Target, the PadR N-terminal domain-containing transcription regulator from an unclassified Chloroflexota bacterium: MQPPMWGFLQPCLLLLLKEGPKHGYSLMEELSRRKLLGQDVDVGNLYRTLRRMEGEGLVESAWSEQNSGPNKRVYQITPQGDESLMFWANALEQRTSMIYNFLTEFHRITDNPGQPKPNSNADQEPFLGEDNPI

Starting binder, a 119-residue nanobody (VHH), numbered sequentially along its chain: QVQLVESGGGLVQAGGSLRLSCGASGTTEGIQLMGWYRQASGKQRELVASITTRGTTLYADSVKGRFTISRDNAKNTVYLQMNSLKPEDTAVYYCKAMQGLGFDEYPYWGQGTQVTVSS

The predicted pose of the binder on its target:
Amino acid sequence: MQPPMWGFLQPCLLLLLKEGPKHGYSLMEELSRRKLLGQDVDVGNLYRTLRRMEGEGLVESAWSEQNSGPNKRVYQITPQGDESLMFWANALEQRTSMIYNFLTEFHRITDNPGQPKPNSNADQEPFLGEDNPI
Amino acid sequence: QVQLVESGGGLVQAGGSLRLSCGASGTTEGIQLMGWYRQASGKQRELVASITTRGTTLYADSVKGRFTISRDNAKNTVYLQMNSLKPEDTAVYYCKAMQGLGFDEYPYWGQGTQVTVSS
């Protein structure tokens, strides 16, 4: 079994498959439409990831019957995949709370950089004098 | 480096109950989920139940309504209350913990505890 690799693609695929079985190309479209990753996914990387997930027992696949054209491979989440998705949701919620707390403190501190100045127009710094970075 | 120690297994008659415990020790920060798998002789290991630190649970269909998973976050301990036991529940039960560090997943497994349900 391959060691775990950090990648947000795997949990995103599990999330989409939680809605029901999907073809690989449908997964590509949904990833892009929902903007889950913030960047486009390479098709080769998508299918490599799905193959790895199937090898780890997180998803399974089968060929579907079609009225016309070639059969399409349909992926679906397994119970182990559901557990992995629960893990990721829990971890991400905790991480999001930490990020939210950080940004809240940043804005509290930078929106109140010291004591309020008295009603005086002396020493008023331009708005752009303090850079609020990234 | 999480160590998991299971306890509470044993022999019980059909219809009886057992309560399994699993304590986690070592570097336990970041454990997001703990749970139980089981492996009957000659079969693949299968998920039984899992619980997150926020109390979200997942059960295998075969144990729903009979088994209850619970967690003591302060002790990093998970419990499996097993009621209405059937001979089909006979297996080695393994504790699992999943730790998230820097967006990596680290699964840990206990050594297992035998549960035998006699008819």

The site centers on a helical part of the target, from P79 to R95. It offers the acidic E83 and E93, the nonpolar M86, F87, W88 and A91, and the polar N90 and Q94. The nanobody meets it with all three CDR loops and some framework residues. Every structure and outcome here is computed, and none has been tested by experiment. Each variant is compared with the baseline, the best design up to that point.

How does Q32Y, in the binder's CDR1, affect binding? It probably underperforms the baseline by a wide margin. Q32 rests against the target's F87 and A91 and hydrogen-bonds to N90 and Q94, with its backbone also bonding to N90. The tyrosine variant has no reliable modelled placement, so its contacts are unknown. A rigid ring likely cannot reproduce the fit of a slender side chain whose amide both donates and accepts hydrogen bonds.

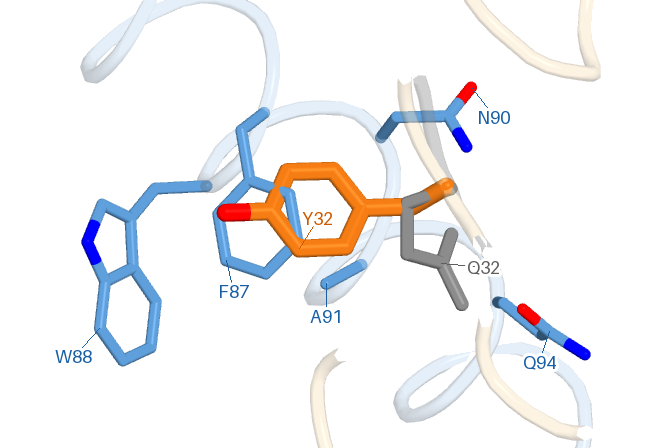
Q32Y is laid onto the baseline's pose near target F87, N90, A91 and Q94, with the old side chain gray, the new one orange and target residues blue. The close-ups each come from a single predicted structure, whose polar contacts are dashed; some don't hold up in repeat predictions, and the text doesn't count them.

Is the T53K variant, changed in CDR2, a tighter or a looser binder than the baseline? Much looser, by prediction. The binder's T53 hydrogen-bonds to the target's N90, and with lysine no dependable pose emerges. Threonine holds its hydroxyl close to the backbone, so the bond may depend on that short reach. Lysine's polar group lies much farther out.

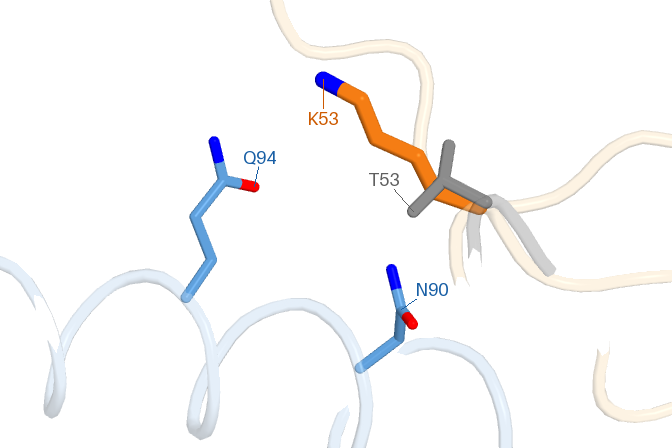
T53K is overlaid on the baseline's pose beside target N90 and Q94.

Does Q32V, in CDR1, raise, lower or preserve binding? It is predicted to lower it, and the variant's position on the target is uncertain. Valine is compact, but it has no polar group to replace glutamine's side-chain hydrogen bonds. Since both a larger and a smaller residue fare worse, glutamine's combination of reach and amide chemistry seems to be what suits the target's N90 and Q94.

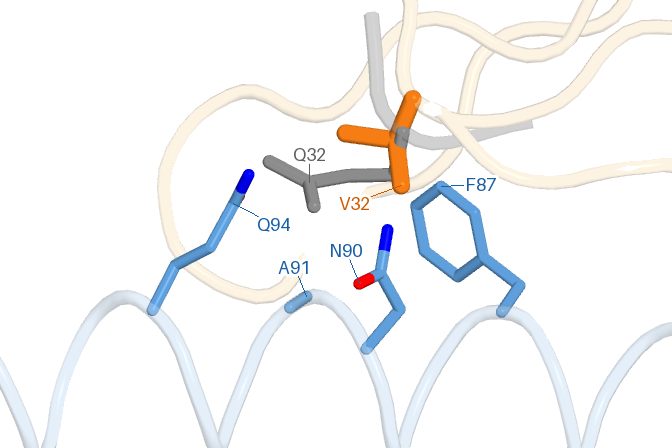
Q32V is shown with target F87, N90, A91 and Q94.

True or false: does K96F, at the base of CDR3, make the nanobody bind less tightly? True, it is expected to bind far less tightly. The binder's K96 forms a salt bridge with the target's E83, which also takes hydrogen bonds from binder Y37 and S50. The phenylalanine variant finds no trustworthy pose. It probably leaves a partly enclosed carboxylate without its countercharge.

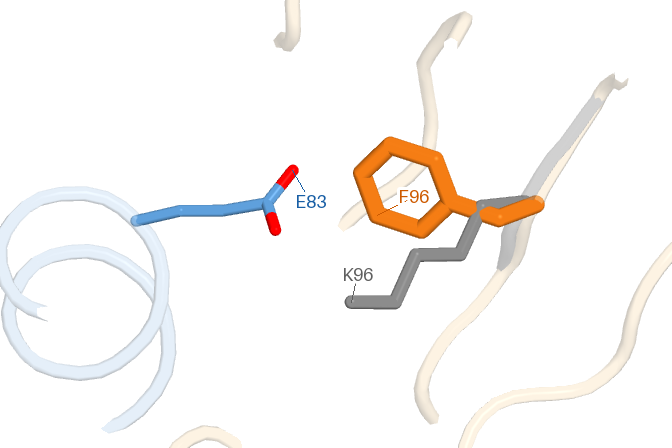
K96F is superimposed on the baseline's pose next to target E83.

Does R54I, in CDR2, make the association less stable? Yes, the modelled association becomes much less stable. The binder's R54 lies along the target's N90 and E93 and makes a salt bridge with E93. With isoleucine, the binding mode is unresolved. A short, branched hydrocarbon presumably suits this polar patch poorly, lacking arginine's reach, charge and hydrogen-bond donors.

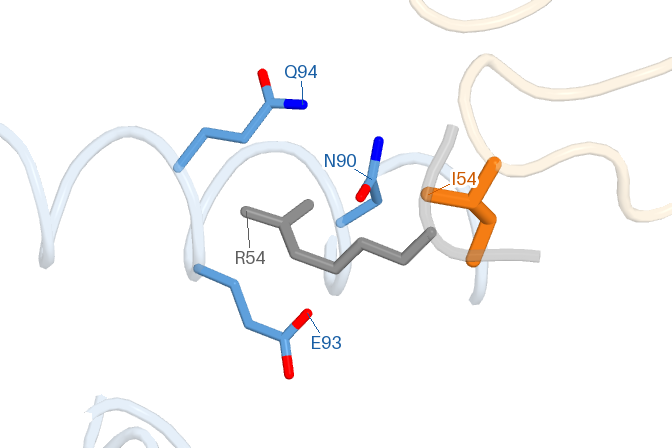
R54I is shown with target N90, E93 and Q94.

Would G100M, in CDR3, be a gain or a loss for binding? A predicted gain. The binder's G100 only grazes the target's F87, whereas methionine settles against F87, W88 and A91. A flexible, nonpolar side chain can mold itself to aromatic rings, and the benefit likely comes from covering hydrophobic surface that glycine leaves open. G100M is carried forward into the baseline.

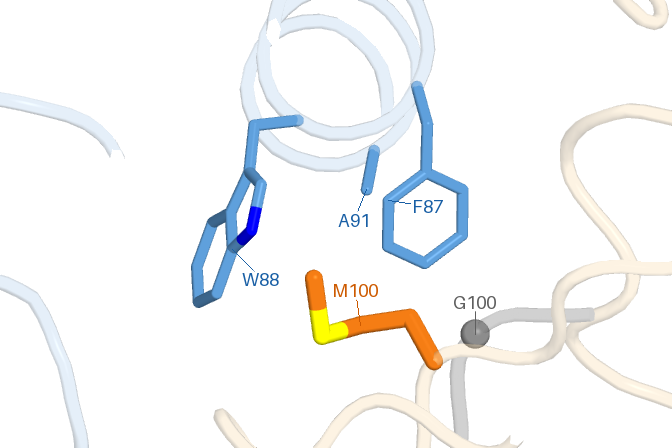
G100M is shown with target F87, W88 and A91.

How does L33D, in CDR1, compare with this baseline? It probably performs far worse. The binder's L33 sits against the target's E83 and F87, and the aspartate variant cannot be placed with confidence. The likely trouble is the added negative charge, which would be repelled by E83 and poorly solvated beside a phenyl ring.

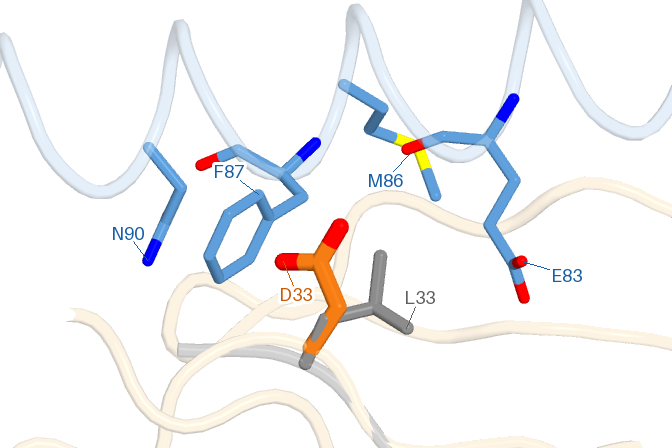
L33D is laid onto the baseline's pose among target E83, M86, F87 and N90.

Is the E105S variant, changed in CDR3, tighter or looser? Neither, as its predicted affinity roughly matches the baseline's. In this baseline the binder's E105 leans on the target's F87, and serine does the same. Glutamate's length and charge appear to add little in this setting. The baseline keeps E105.

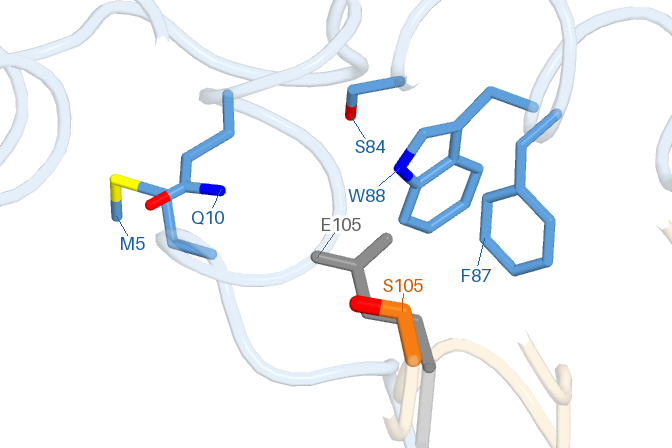
E105S is shown with target M5, Q10, S84, F87 and W88.

Does T53P, in CDR2, raise, lower or preserve binding? It lowers predicted binding. Threonine's hydrogen bond to the target's N90 gives way to a glancing contact from proline. Binder T52 and the backbone of binder Q32 also lose their bonds to N90, and binder Y37 loses contact with target Q80. Proline has neither a hydroxyl nor a backbone NH, and its ring may shift the loop. Together with T53K, this suggests that a small hydrogen-bonding residue here supports a wider network around N90.

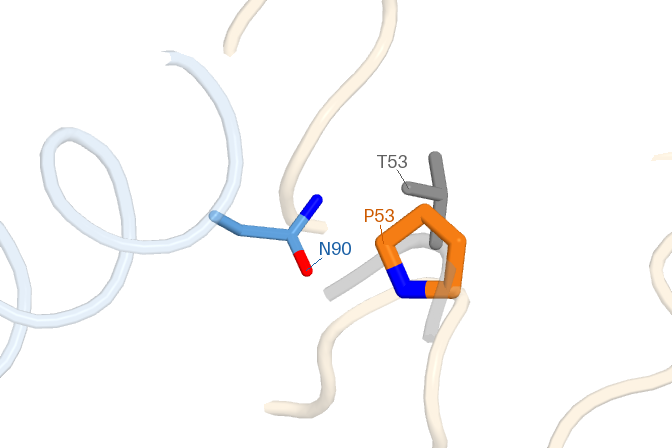
T53P is shown beside target N90.

True or false: does the CDR3 mutation E105Q make the nanobody bind less tightly? False, computed binding is roughly equal. Glutamine keeps glutamate's shape and its contact with the target's F87 while dropping the charge. This agrees with the serine variant in suggesting that the charge is dispensable here. The mutation is not retained.

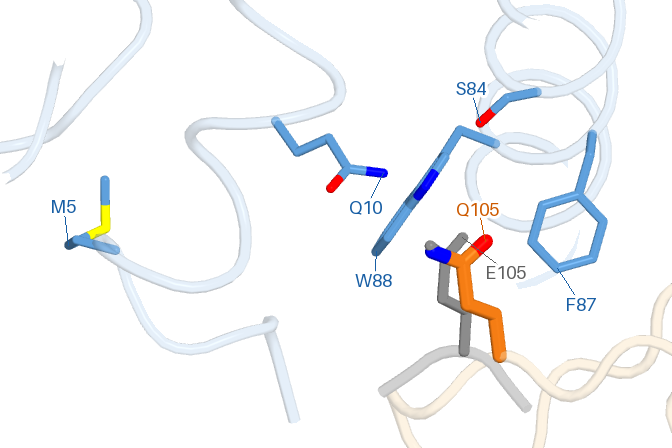
E105Q is shown with target M5, Q10, S84, F87 and W88.

Does R54D, in CDR2, make the association less stable? Yes, it is predicted to be less stable. In this baseline, arginine hydrogen-bonds to the target's N90 and forms a salt bridge with E93. Aspartate instead puts a negative charge near E93, and binder T52 loses its bond to N90. Repulsion may contribute, but neutral isoleucine is also unfavorable, so the shared cause is probably the loss of arginine's long, polar, positive side chain.

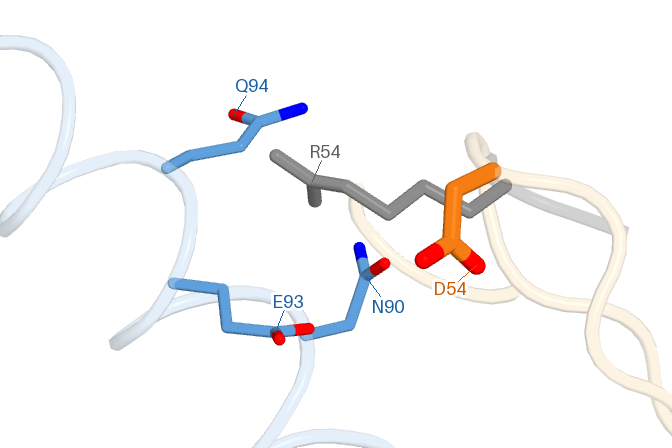
R54D is shown with target N90, E93 and Q94.

Would D104P, in CDR3, be a gain or a loss? A loss, according to the prediction. Neither aspartate nor proline makes lasting contact with the target, so the effect seems indirect. Binder E105 gains a hydrogen bond to target S84, while the backbone of binder G102 loses its bond to target R95. Proline restricts backbone geometry and may reshape the loop at a net cost.

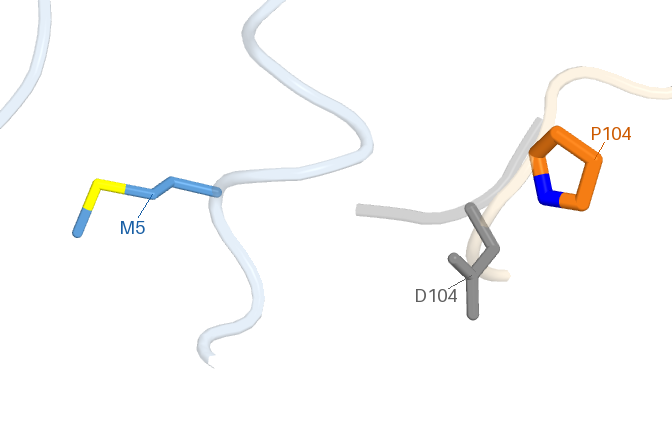
D104P is shown with target M5.

How does F103L, in CDR3, affect binding? It probably about matches the baseline. Phenylalanine and leucine both nestle against the target's W88, which suggests that this contact needs nonpolar bulk more than an aromatic ring. F103 stays in the baseline.

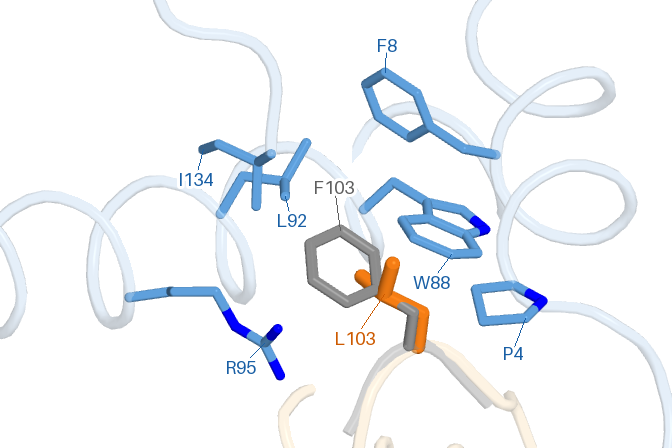
F103L is shown with target P4, F8, W88, L92, R95 and I134.

Is the L33G variant, changed in CDR1, tighter or looser than the baseline? Tighter, in the model. Glycine gives up leucine's contact with the target's E83 and only brushes F87. However, binder S50 and T52 now reach F87, and binder F103 reaches target G7, although binder E105 leaves F87. Removing the side chain may let the surfaces settle more closely. It also suggests that L33D suffers from what aspartate brings, since leucine itself is expendable. L33G joins the baseline.

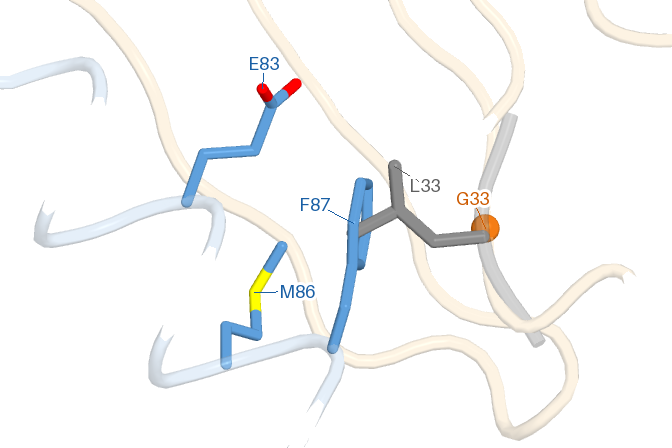
L33G is shown with target E83, M86 and F87.

Does G102I, in CDR3, raise, lower or preserve binding? It is expected to lower it sharply. The backbone of the binder's G102 hydrogen-bonds to the target's R95. Isoleucine loses that bond and makes only faint contact with W88 and R95. Its branched side chain may prevent a backbone shape that glycine adopts easily. The mutation is not kept.

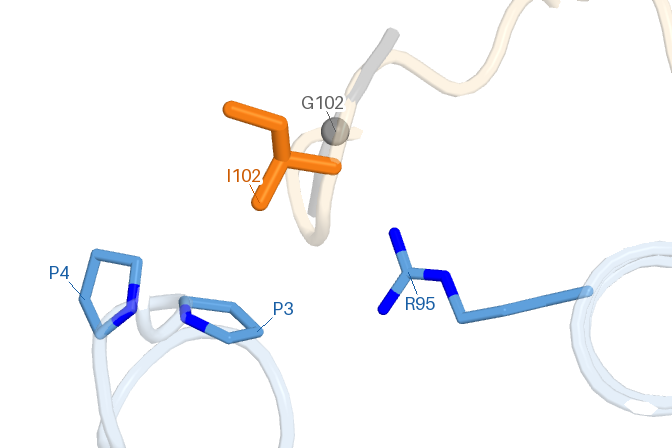
G102I is shown with target P3, P4 and R95.

The best design overall is L33G/G100M: QVQLVESGGGLVQAGGSLRLSCGASGTTEGIQGMGWYRQASGKQRELVASITTRGTTLYADSVKGRFTISRDNAKNTVYLQMNSLKPEDTAVYYCKAMQMLGFDEYPYWGQGTQVTVSS

Its predicted binding is far better than that of the starting nanobody, though the modelled interface is only moderately certain.

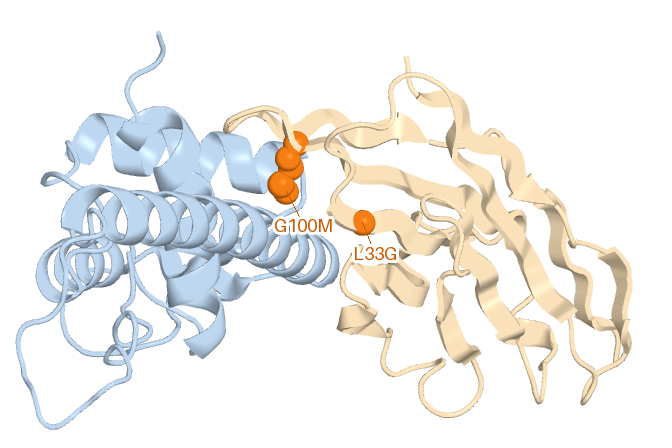
The whole final complex is shown with the target pale blue, the binder pale orange and the changes from the start, L33G/G100M, as orange spheres.

The predictions favor a binder that covers the target's F87 and W88 with nonpolar side chains while satisfying the polar groups around them. Methionine at binder position 100 serves the first purpose, and phenylalanine or leucine suits position 103. On the polar side, they favor binder K96 paired with target E83, binder Q32 and T53 bonding to target N90, and a long, positive R54 beside target E93, although that salt bridge is absent from the final model.

They also favor glycine at binder position 33, apparently to make room around target F87, and at 102, where the backbone bonds to target R95. Binder position 105 tolerates serine or glutamine, but both were tried before L33G, and in the final model E105 hydrogen-bonds to target Q10, S84 and W88. The changes to avoid, by prediction, are acidic residues facing the target's E83 or E93, nonpolar replacements for the binder's polar anchors, lysine at 53, proline at 53 or 104, and branched bulk at 102.